# Tuning a nanobody against holo-[acyl-carrier-protein] synthase, one change at a time

The target is bacterial holo-[acyl-carrier-protein] synthase, the enzyme that attaches the phosphopantetheine arm to acyl carrier protein. The binder is a nanobody, a single antibody domain that reaches its target mainly through three loops, CDR1, CDR2 and CDR3.

Every effect reported here comes from a structure prediction model's rating of the interface, so structures and outcomes alike are computed, not measured.

Target sequence: MYIGIDIIEIKRIERLFSSNEGFLRKIYTEKEVEYCNQKKNKYQHFAARFATKEAVFKALGTGWIGAMKWTDIELLNDEMGKPYLNLYGSVKELANKKNINNISVSVSHCRDYAIAQVLLVPGSM

Starting nanobody sequence: QVQLQESGGGLVQAGGSLRLSCAASGQGFEDYDVGWFRQAPGKEREFVALIRAISGSTYYADSVQGRFTISRDNAETTVYLQMNSLKPEDTAVYYCAAALPLPSFVPEGYDYWGQGTQVTVSS

Backbone model:
């Protein structure tokens, strides 16, 4: 079982978007961008997704196989608003090598910070 | 534009330590992710360590985890790689690299590169 956690200052995300908006396509999928841009407090939602991706990388830790991309980790919401993760590309390959078949994610925020925790659970379950 | 210069390489006995420095010049250094890569003779350039600007998170290749520490001093515009318990297989040219957009963990994600510094670990 692998655990990852990340906390991030929302203003740091906001600053990067203000000065380097072109890079958001390198970090977020089209669906993530569309979802976050519809929110009044959009940077809070972008920060939560960034923290989620960081938490996944921390939980995987090791084994840099191939080119990993930020967009290989996608945090979405179902019709009931429940968050879930999709993994793609090299990140998915590494998770498969570690026998991960279940992923839990929890996200929270306050005014200034977003935090994400992920749990990657190996398959004999 | 950001310019990077590595220093601190050299010859060291196995079990010894070295500290590499990556000095940056240019505006906005505190917003750049910085990574260390290395290339041994006849091998591809490989990831060693990364420190992110936005979150401060650090990442290490399995082969160096627990032995190497990456750190950042924004006042000096410098990133350090402290290398302890060195082994002959750590022998390589070490490169620092930076990107203003947050990179993936591969060389192709980085926009700026230093010239490299040689580290040789003898038995």
């Amino acid at each position: 079982m692998y655990i990852g956690i990340d906390i991030i200052e929302i203003k740091r995300i906001e600053r990067l978007f203000s000065s380097n908006e072109g890079f958001l396509r390198k970090i977020y999928t089209e669906k993530e961008v569309e979802y976050c841009n519809q929110k009044k407090n959009k940077y809070q939602h972008f920060a939560a997704r960034f923290a989620t991706k960081e938490a996944v990388f921390k939980a995987l830790g090791t084994g840099w196989i191939g080119a990993m991309k930020w967009t290989d980790i996608e945090l979405l919401n179902d019709e009931m608003g429940k968050p879930y993760l999709n993994l793609y590309g090299s990140v998915k390959e590494l998770a498969n090598k570690k026998n991960i078949n279940n992923i839990s994610v929890s996200v929270s925020h306050c005014r200034d910070y977003a935090i994400a925790q992920v749990l990657l659970v190996p398959g004999s379950m | 534009q950001v310019q990077l210069q590595e220093s601190g390489g050299g010859l060291v006995q196995a079990g010894g330590s070295l500290r590499l420095s990556c000095a940056a010049s240019g505006q906005g250094f505190e917003d750049y992710d910085v990574g260390w890569f290395r290339q041994a003779p006849g091998k591809e350039r490989e990831f060693v360590a990364l420190i992110r600007a936005i979150s401060g998170s650090t990442y290490y290749a399995d082969s160096v985890q627990g032995r190497f520490t990456i750190s950042r001093d924004n006042a000096e515009t410098t990133v350090y790689l402290q290398m302890n318990s060195l082994k002959p297989e750590d022998t390589a040219v070490y490169y620092c690299a930076a990107a203003l957009p947050l990179p993936s963990f591969v060389p192709e994600g980085y926009d700026y590169w230093g010239q490299g510094t040689q580290v040789t670990v003898s038995s």

Residues are numbered sequentially along each chain, not by an antibody scheme.

## How the starting design sits

CDR2 supplies much of the modelled interface. Binder R52 forms a salt bridge with target E54 and lies against target W70. Binder I54 sits among target I8, I13, L16 and F50, while its backbone hydrogen-bonds to target R12. Binder Y59 hydrogen-bonds to target E54 and covers target F57, K58 and W64. Binder S57 hydrogen-bonds to target D6 and K58.

In CDR1, binder D31 makes a salt bridge with target R15. In CDR3, binder L100 meets target N20, P101 meets target F23, and F105 meets target W64.

This design is the first reference. Each variant is compared with the current reference and replaces it only if it is predicted to be better.

## V106->A

V106 is in CDR3, where its side chain only grazes target G66 and A67. The change trims it to a smaller nonpolar residue.

It is predicted to be harmless, ranking about level, and the starting design stays the reference. A106 has no steady contact with the target, and nearby binder P101 loses its contact with target F23. The old contact was slight, so there was probably little to lose.

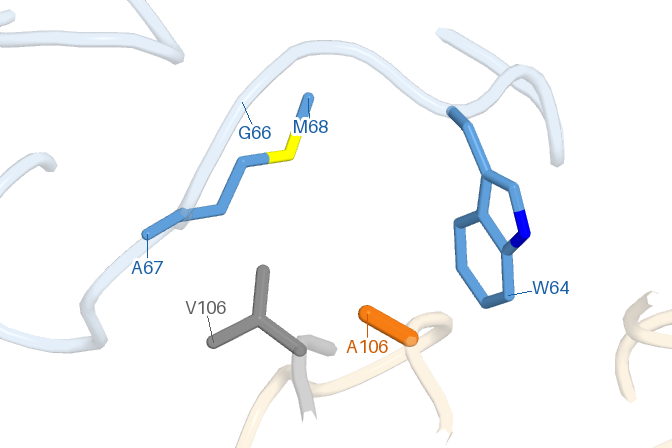
Close-up of V106->A near target W64, G66, A67 and M68, with the old side chain gray, the new one orange and the target's residues blue. In every panel, a dashed line is a polar contact in that particular model; the text counts only contacts that most of the models share.

## P101->R

P101, also in CDR3, rests against target F23. The change puts a long, positively charged side chain in its place.

The result is a predicted loss, and the reference is unchanged. The model does not settle on a reliable position for R101. A likely reason is that a charged group gains little beside an aromatic ring and has target K26, also positive, close by.

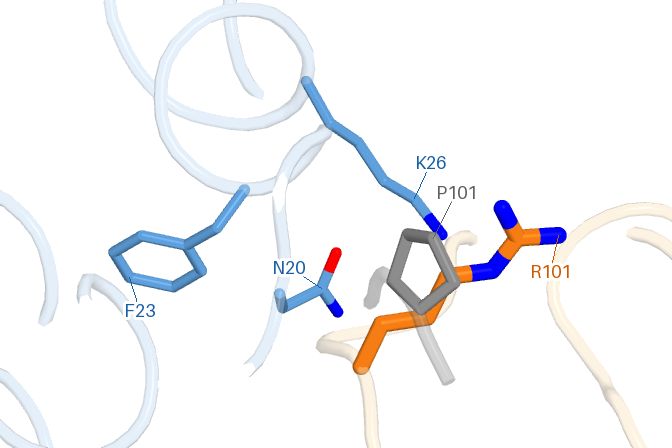
Close-up of P101->R with target N20, F23 and K26.

## R52->H

R52 in CDR2 pairs its positive charge with target E54 and also lies against target W70. Histidine is shorter and less reliably charged.

This variant is predicted to be harmful, so R52 stays. H52 is not placed with confidence, and neither the salt bridge nor the contact with W70 is reliably replaced. The weaker charge is a plausible cause.

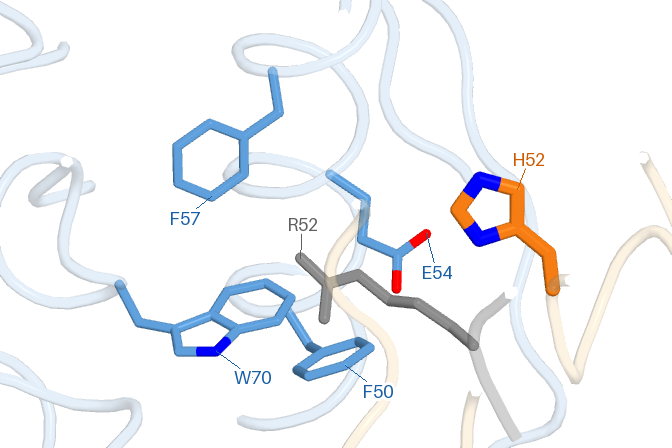
Close-up of R52->H with target F50, E54, F57 and W70.

## I54->D with P103->I

Two changes arrive together. I54 in CDR2 sits among target I8, I13, L16 and F50, with its backbone bonded to target R12. P103 in CDR3 has only a marginal contact with target W70. The first change swaps a greasy side chain for a negative one; the second swaps proline for a larger nonpolar residue.

Together they bring a predicted loss, and the reference holds. Neither new residue has a dependable position. An acid is poorly suited to a nonpolar pocket, which may explain the result, but the pair does not show how much each change contributes.

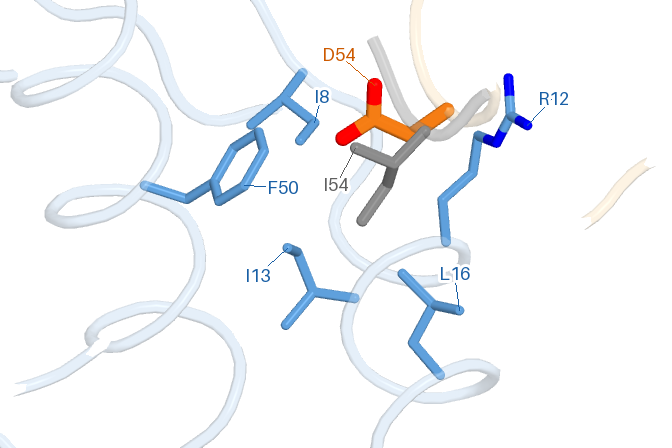
Close-up of I54->D, laid onto the earlier design's pose, with target I8, R12, I13, L16 and F50.

## L102->S with V106->G

Both changes are in CDR3. L102 has a slight contact with target W70, and V106 again only grazes target G66 and A67. Serine is small and polar; glycine has no side chain beyond hydrogen.

The pair gives a predicted gain and becomes the new reference. The backbone of S102 now hydrogen-bonds to target W70, and binder P101 reaches target I27 as well as F23. G106 has no steady contact. Smaller residues may let the loop settle closer, but the two changes were not tested apart, so neither earns the credit alone.

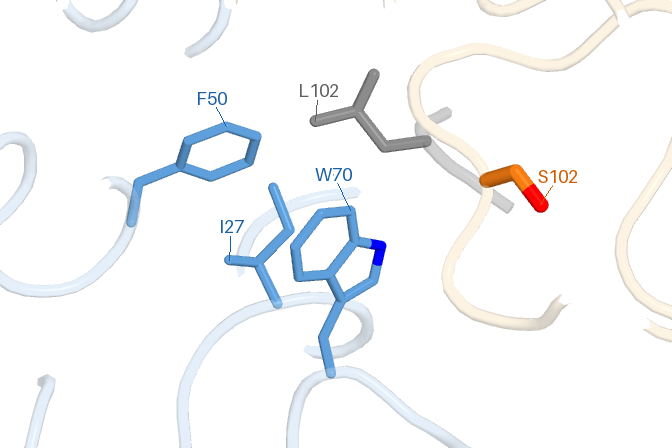
Close-up of L102->S with target I27, F50 and W70.

## D31->Q

In this reference, D31 of CDR1 forms salt bridges with both target R12 and R15. Glutamine is longer and polar but uncharged.

The change is predicted to be harmful, and D31 is kept. Q31 makes only a faint contact with target S19, and binder P101 loses target I27. The likely cost is that both arginine contacts disappear without a polar replacement.

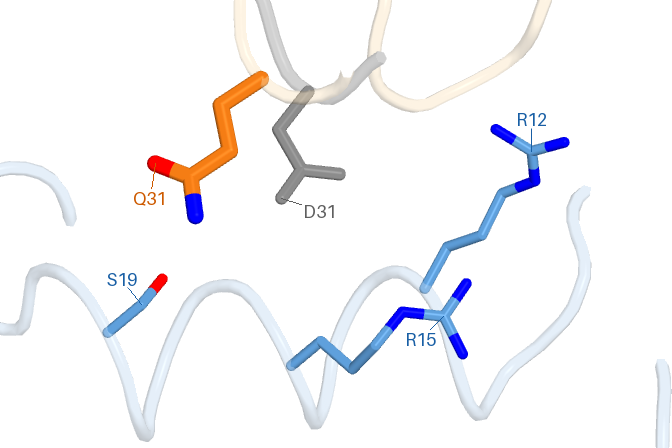
Close-up of D31->Q with target R12, R15 and S19.

## Y59->I

Y59 in CDR2 hydrogen-bonds to target E54 and lies against target F57 and K58. Isoleucine is nonpolar, with neither a hydroxyl nor a ring.

A predicted loss follows, and Y59 remains. I59 makes only light contact with target T62, although binder P101 gains target F50. The side chain can no longer hydrogen-bond to E54, which fits the result.

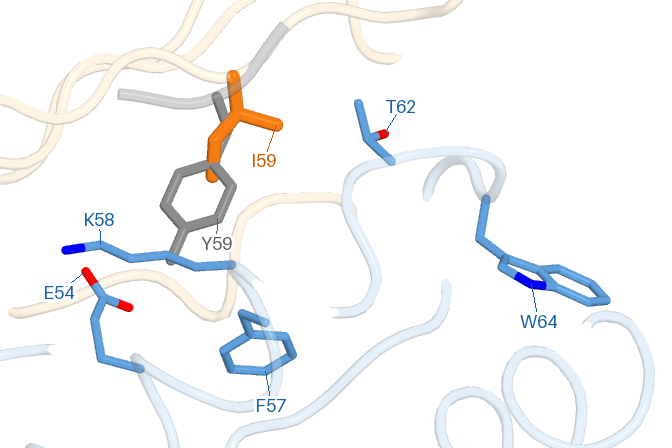
Close-up of Y59->I with target E54, F57, K58, T62 and W64.

## P101->F

Position 101 returns, with P101 now resting on target F23 and I27. This time the replacement is a large, aromatic, uncharged side chain.

This is a large predicted gain, and the variant becomes the reference. F101 spreads over target L16, N20, F23, K26 and I27, and its backbone hydrogen-bonds to target W70. Elsewhere, the backbone bond from binder E30 to target R12 and the contact between binder I54 and target I13 are lost. The wider nonpolar surface probably outweighs those losses.

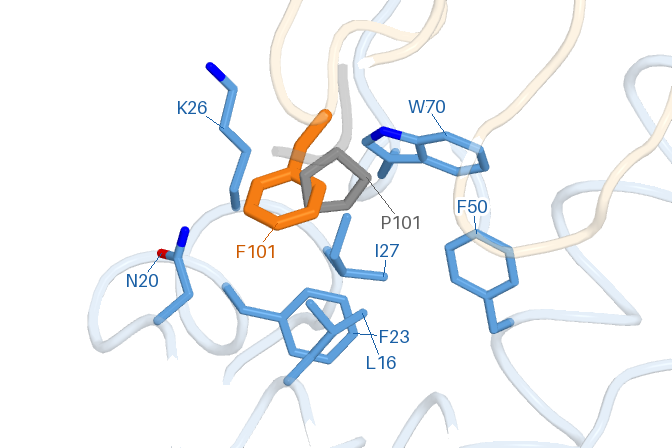
Close-up of P101->F with target L16, N20, F23, K26, I27, F50 and W70.

## F101->Y with S102->T

F101 now covers target L16, N20, F23, K26 and I27, with a backbone bond to W70. Its neighbor S102 has a slight contact with W70. The first change adds a hydroxyl to the ring; the second adds a methyl group to serine.

The pair is predicted to be harmful and is set aside. Y101 keeps target L16, F23 and the backbone bond to W70 but loses N20, K26 and I27. T102 still only skims W70. Binder S104 loses its hydrogen bond to the backbone of target M68, and binder F105 loses its contact with M68. The added hydroxyl may suit this nonpolar surface less well, though S102->T could share the blame.

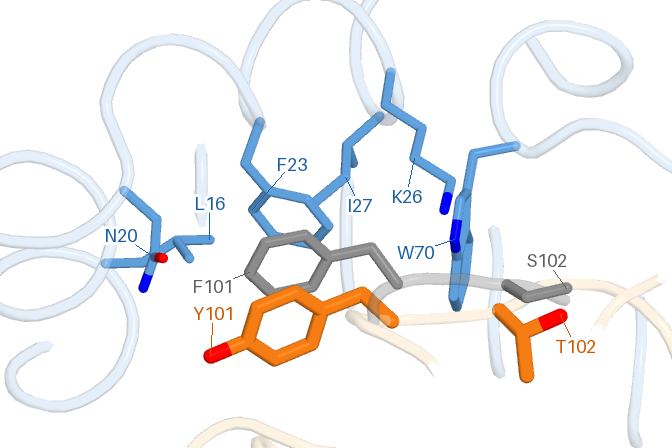
Close-up of F101->Y and S102->T with target L16, N20, F23, K26, I27 and W70.

## R52->L with S57->T

R52 still pairs with target E54 and lies on W70. S57, also in CDR2, hydrogen-bonds to target D6 and K58 and touches E54. Leucine removes the charge at 52, while threonine keeps a hydroxyl at 57.

The outcome is a large predicted loss, and the reference stands. L52 still touches both E54 and W70, but the salt bridge is gone. T57 touches K58 without the former hydrogen bonds. Binder F47 also loses target T62, and binder P103 loses target F57 and W70. Missing polar contacts are the likely problem, although the pair cannot say which position matters more.

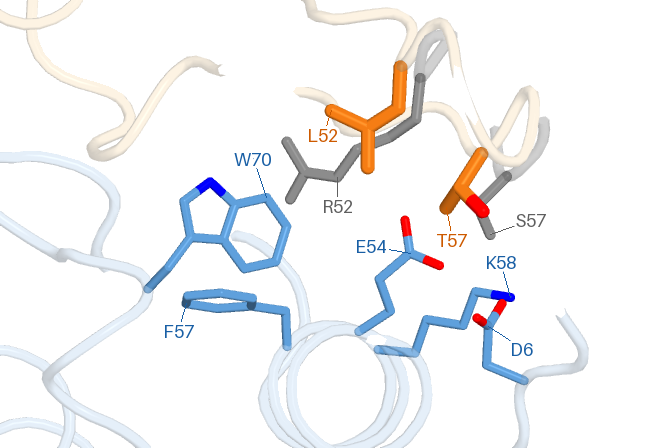
Close-up of R52->L and S57->T with target D6, E54, F57, K58 and W70.

## Y59->M

Y59 now hydrogen-bonds to both the side chain and the backbone of target E54, and lies against E54, F57, K58 and T62. Methionine is long and flexible but has no hydroxyl or ring.

This change brings a large predicted loss, so Y59 stays. M59 touches target K58, G61 and T62, yet the bonds to E54 are gone. Binder S55, Y60 and S104 also lose hydrogen bonds, to target E54, T62 and M68 respectively. As with isoleucine, nonpolar contact does not seem to make up for the missing hydroxyl.

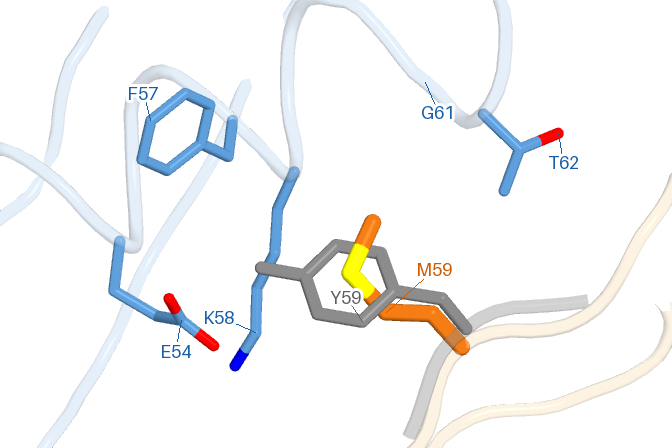
Close-up of Y59->M with target E54, F57, K58, G61 and T62.

## R52->H with F105->Q

Histidine returns at R52, which still holds target E54 and W70. Alongside it, F105 in CDR3, which rests on target T62 and M68, becomes glutamine, a polar residue without a ring.

Together the changes are predicted to be strongly harmful, and neither is kept. Neither H52 nor Q105 has a trustworthy position. R52->H alone was already unfavorable, so it may account for part of the loss; the share due to F105->Q is unknown.

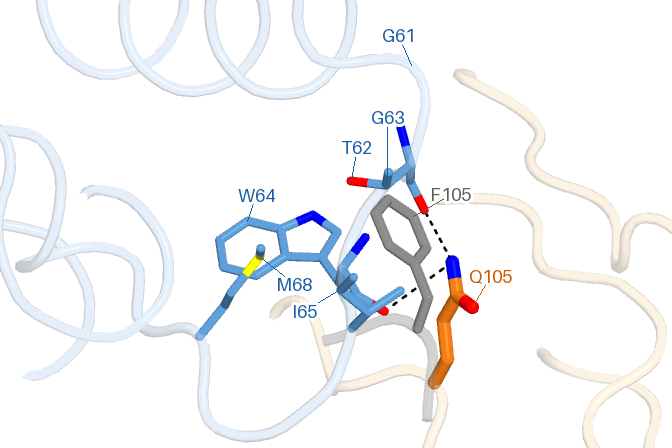
Close-up of F105->Q with target G61, T62, G63, W64, I65 and M68.

## F101->L with S102->P

F101 lies across target L16, N20, F23, K26 and I27, and S102 sits lightly beside W70. Leucine stays nonpolar but lacks a ring; proline is more rigid than serine.

The pair gives a predicted loss, leaving the reference in place. L101 keeps target N20, F23 and K26 and adds G22, but loses L16 and I27. P102 gains target F23, F50 and W70, and there are new backbone bonds to K26. Binder P103, meanwhile, loses target F57, M68 and K69. The contacts do not clearly explain the result, since there are gains as well as losses.

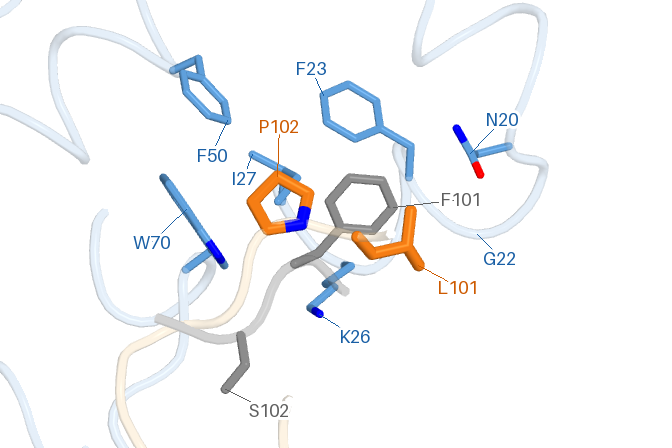
Close-up of F101->L and S102->P with target N20, G22, F23, K26, I27, F50 and W70.

## D31->N

D31 now forms a salt bridge with target R15 only. Asparagine is nearly the same size, polar and uncharged.

The variant is a predicted gain and becomes the reference. N31 hydrogen-bonds to target R12, and the backbone of binder E30 bonds to R12 too. In exchange, the backbones of binder A53 and I54 lose their bonds to R12, and I54 loses target I8. Unlike Q31, N31 keeps a polar contact with an arginine, which may be why losing the charge is tolerated here.

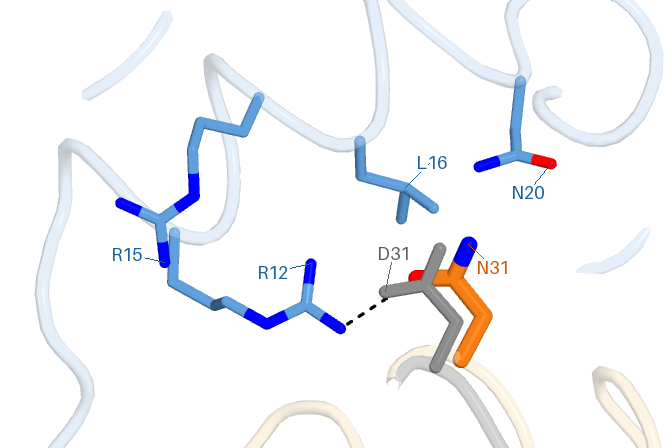
Close-up of D31->N with target R12, R15, L16 and N20.

## R52->F with L100->V

R52 keeps its salt bridge with target E54 and its contact with W70. L100 in CDR3 no longer has a steady target contact. The changes put an aromatic ring at 52 and a slightly smaller nonpolar residue at 100.

A large predicted loss results, and the reference is unchanged. F52 lies against target E54 and F57, and V100 has a faint contact with K26. Binder Y59 loses its hydrogen bond to E54, Y60 loses its backbone bond to T62, and F47 loses T62. A ring cannot replace the positive charge facing E54, a likely factor even though two changes came together.

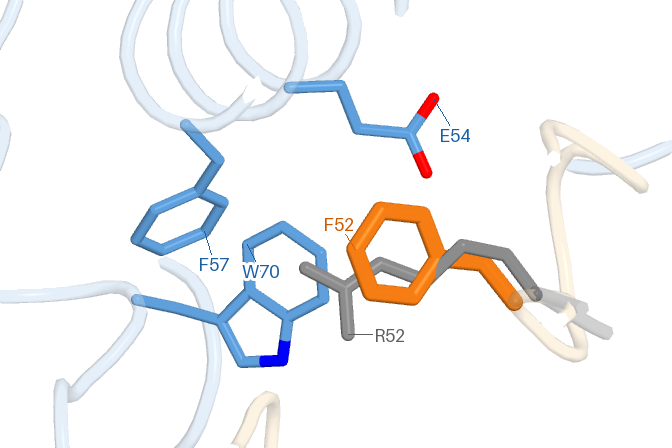
Close-up of R52->F with target E54, F57 and W70.

## I54->A with S55->H

I54 now rests on target R12, L16 and F50. Its neighbor S55 hydrogen-bonds to target E54 and touches it. Alanine is much smaller than isoleucine, and histidine much larger than serine.

The pair is predicted to be strongly harmful and is dropped. Neither new side chain can be placed reliably. Lost nonpolar bulk at 54 is one plausible cause, but the bulkier residue at 55 is another.

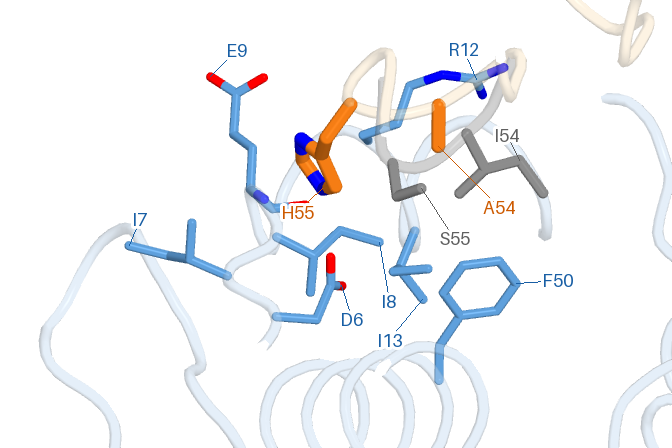
Close-up of I54->A and S55->H, laid onto the earlier design's pose, with target D6, I7, I8, E9, R12, I13 and F50.

## P103->G with E108->S

P103 in CDR3 now lies against target F57, M68, K69 and W70. E108 hydrogen-bonds to the backbone of target A67. Glycine removes the side chain at 103; serine is shorter and uncharged at 108.

This combination is predicted to be harmful, so both original residues stay. G103 keeps only light contact with F57, M68 and W70, and S108 merely brushes I65 and A67. The backbones of F101 and S102 gain bonds to W70, while Y59 loses its bond to the backbone of E54. Less side-chain contact probably contributes, but the two positions cannot be separated.

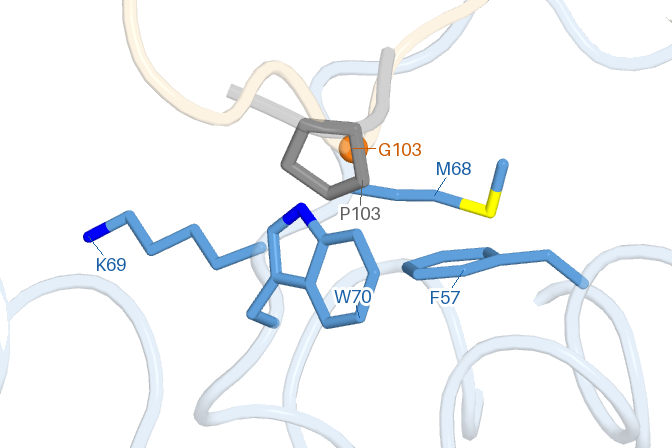
Close-up of P103->G with target F57, M68, K69 and W70.

## F101->E

F101 now rests on target N20, F23, K26 and I27. Glutamate replaces its ring with a negatively charged side chain.

The result is a large predicted loss, and F101 is retained. E101 does form a salt bridge with target K26, and its backbone bonds to W70, but contact with N20 and I27 disappears. One favorable charge pair probably does not repay the lost nonpolar surface.

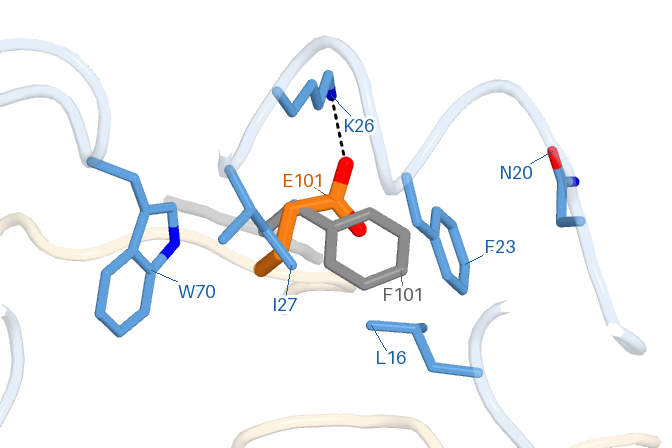
Close-up of F101->E with target L16, N20, F23, K26, I27 and W70.

## The design that emerges

The overall best is the reference set by D31->N. It differs from the start by four changes: D31->N, P101->F, L102->S and V106->G. Its predicted improvement over the start is large, and its interface is modelled with confidence.

Final nanobody sequence: QVQLQESGGGLVQAGGSLRLSCAASGQGFENYDVGWFRQAPGKEREFVALIRAISGSTYYADSVQGRFTISRDNAETTVYLQMNSLKPEDTAVYYCAAALFSPSFGPEGYDYWGQGTQVTVSS

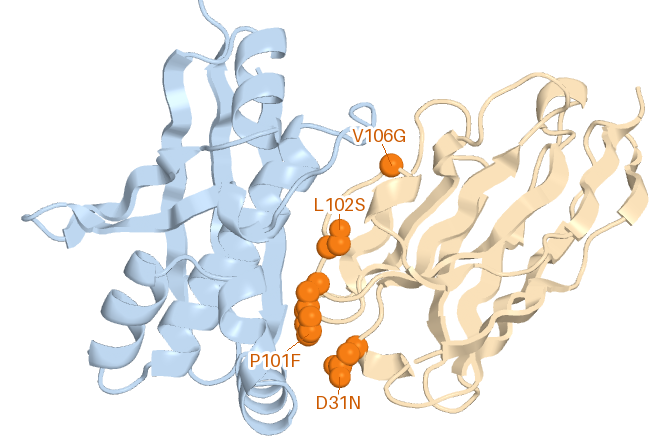
The whole final complex, with the target pale blue, the binder pale orange and the side chains that differ from the start shown as orange spheres.

## What this target wants from a binder

The predictions favor a large, nonpolar aromatic at binder 101, facing target N20, F23, K26 and I27. Phenylalanine ranks above proline, and glutamate, tested alone, falls far behind it. Arginine fares worse than proline. Tyrosine and leucine also lose ground, but each came with a change at 102.

At binder 52, they favor a positive charge facing target E54, with arginine also covering W70. Histidine alone is worse, and the leucine and fluorescence-free lesson of phenylalanine points the same way: contact without charge is not enough, though both came with partners. At binder 59, tyrosine suits E54 and its surroundings; isoleucine and methionine each lose out alone.

Binder 31 appears to want a compact polar residue that can reach target R12. Asparagine is favored over aspartate, while glutamine ranked below aspartate in an earlier reference.

Other lessons are less certain. Nonpolar bulk at binder 54, near target L16 and F50, looks worth keeping, as do P103, F105 and E108, but their changes were tested only in combination. Small residues at 102 and 106 helped as a pair, and 106 seems tolerant, since alanine there was neutral. The predictions advise against placing charge at 101, removing it at 52, or giving up the tyrosine at 59.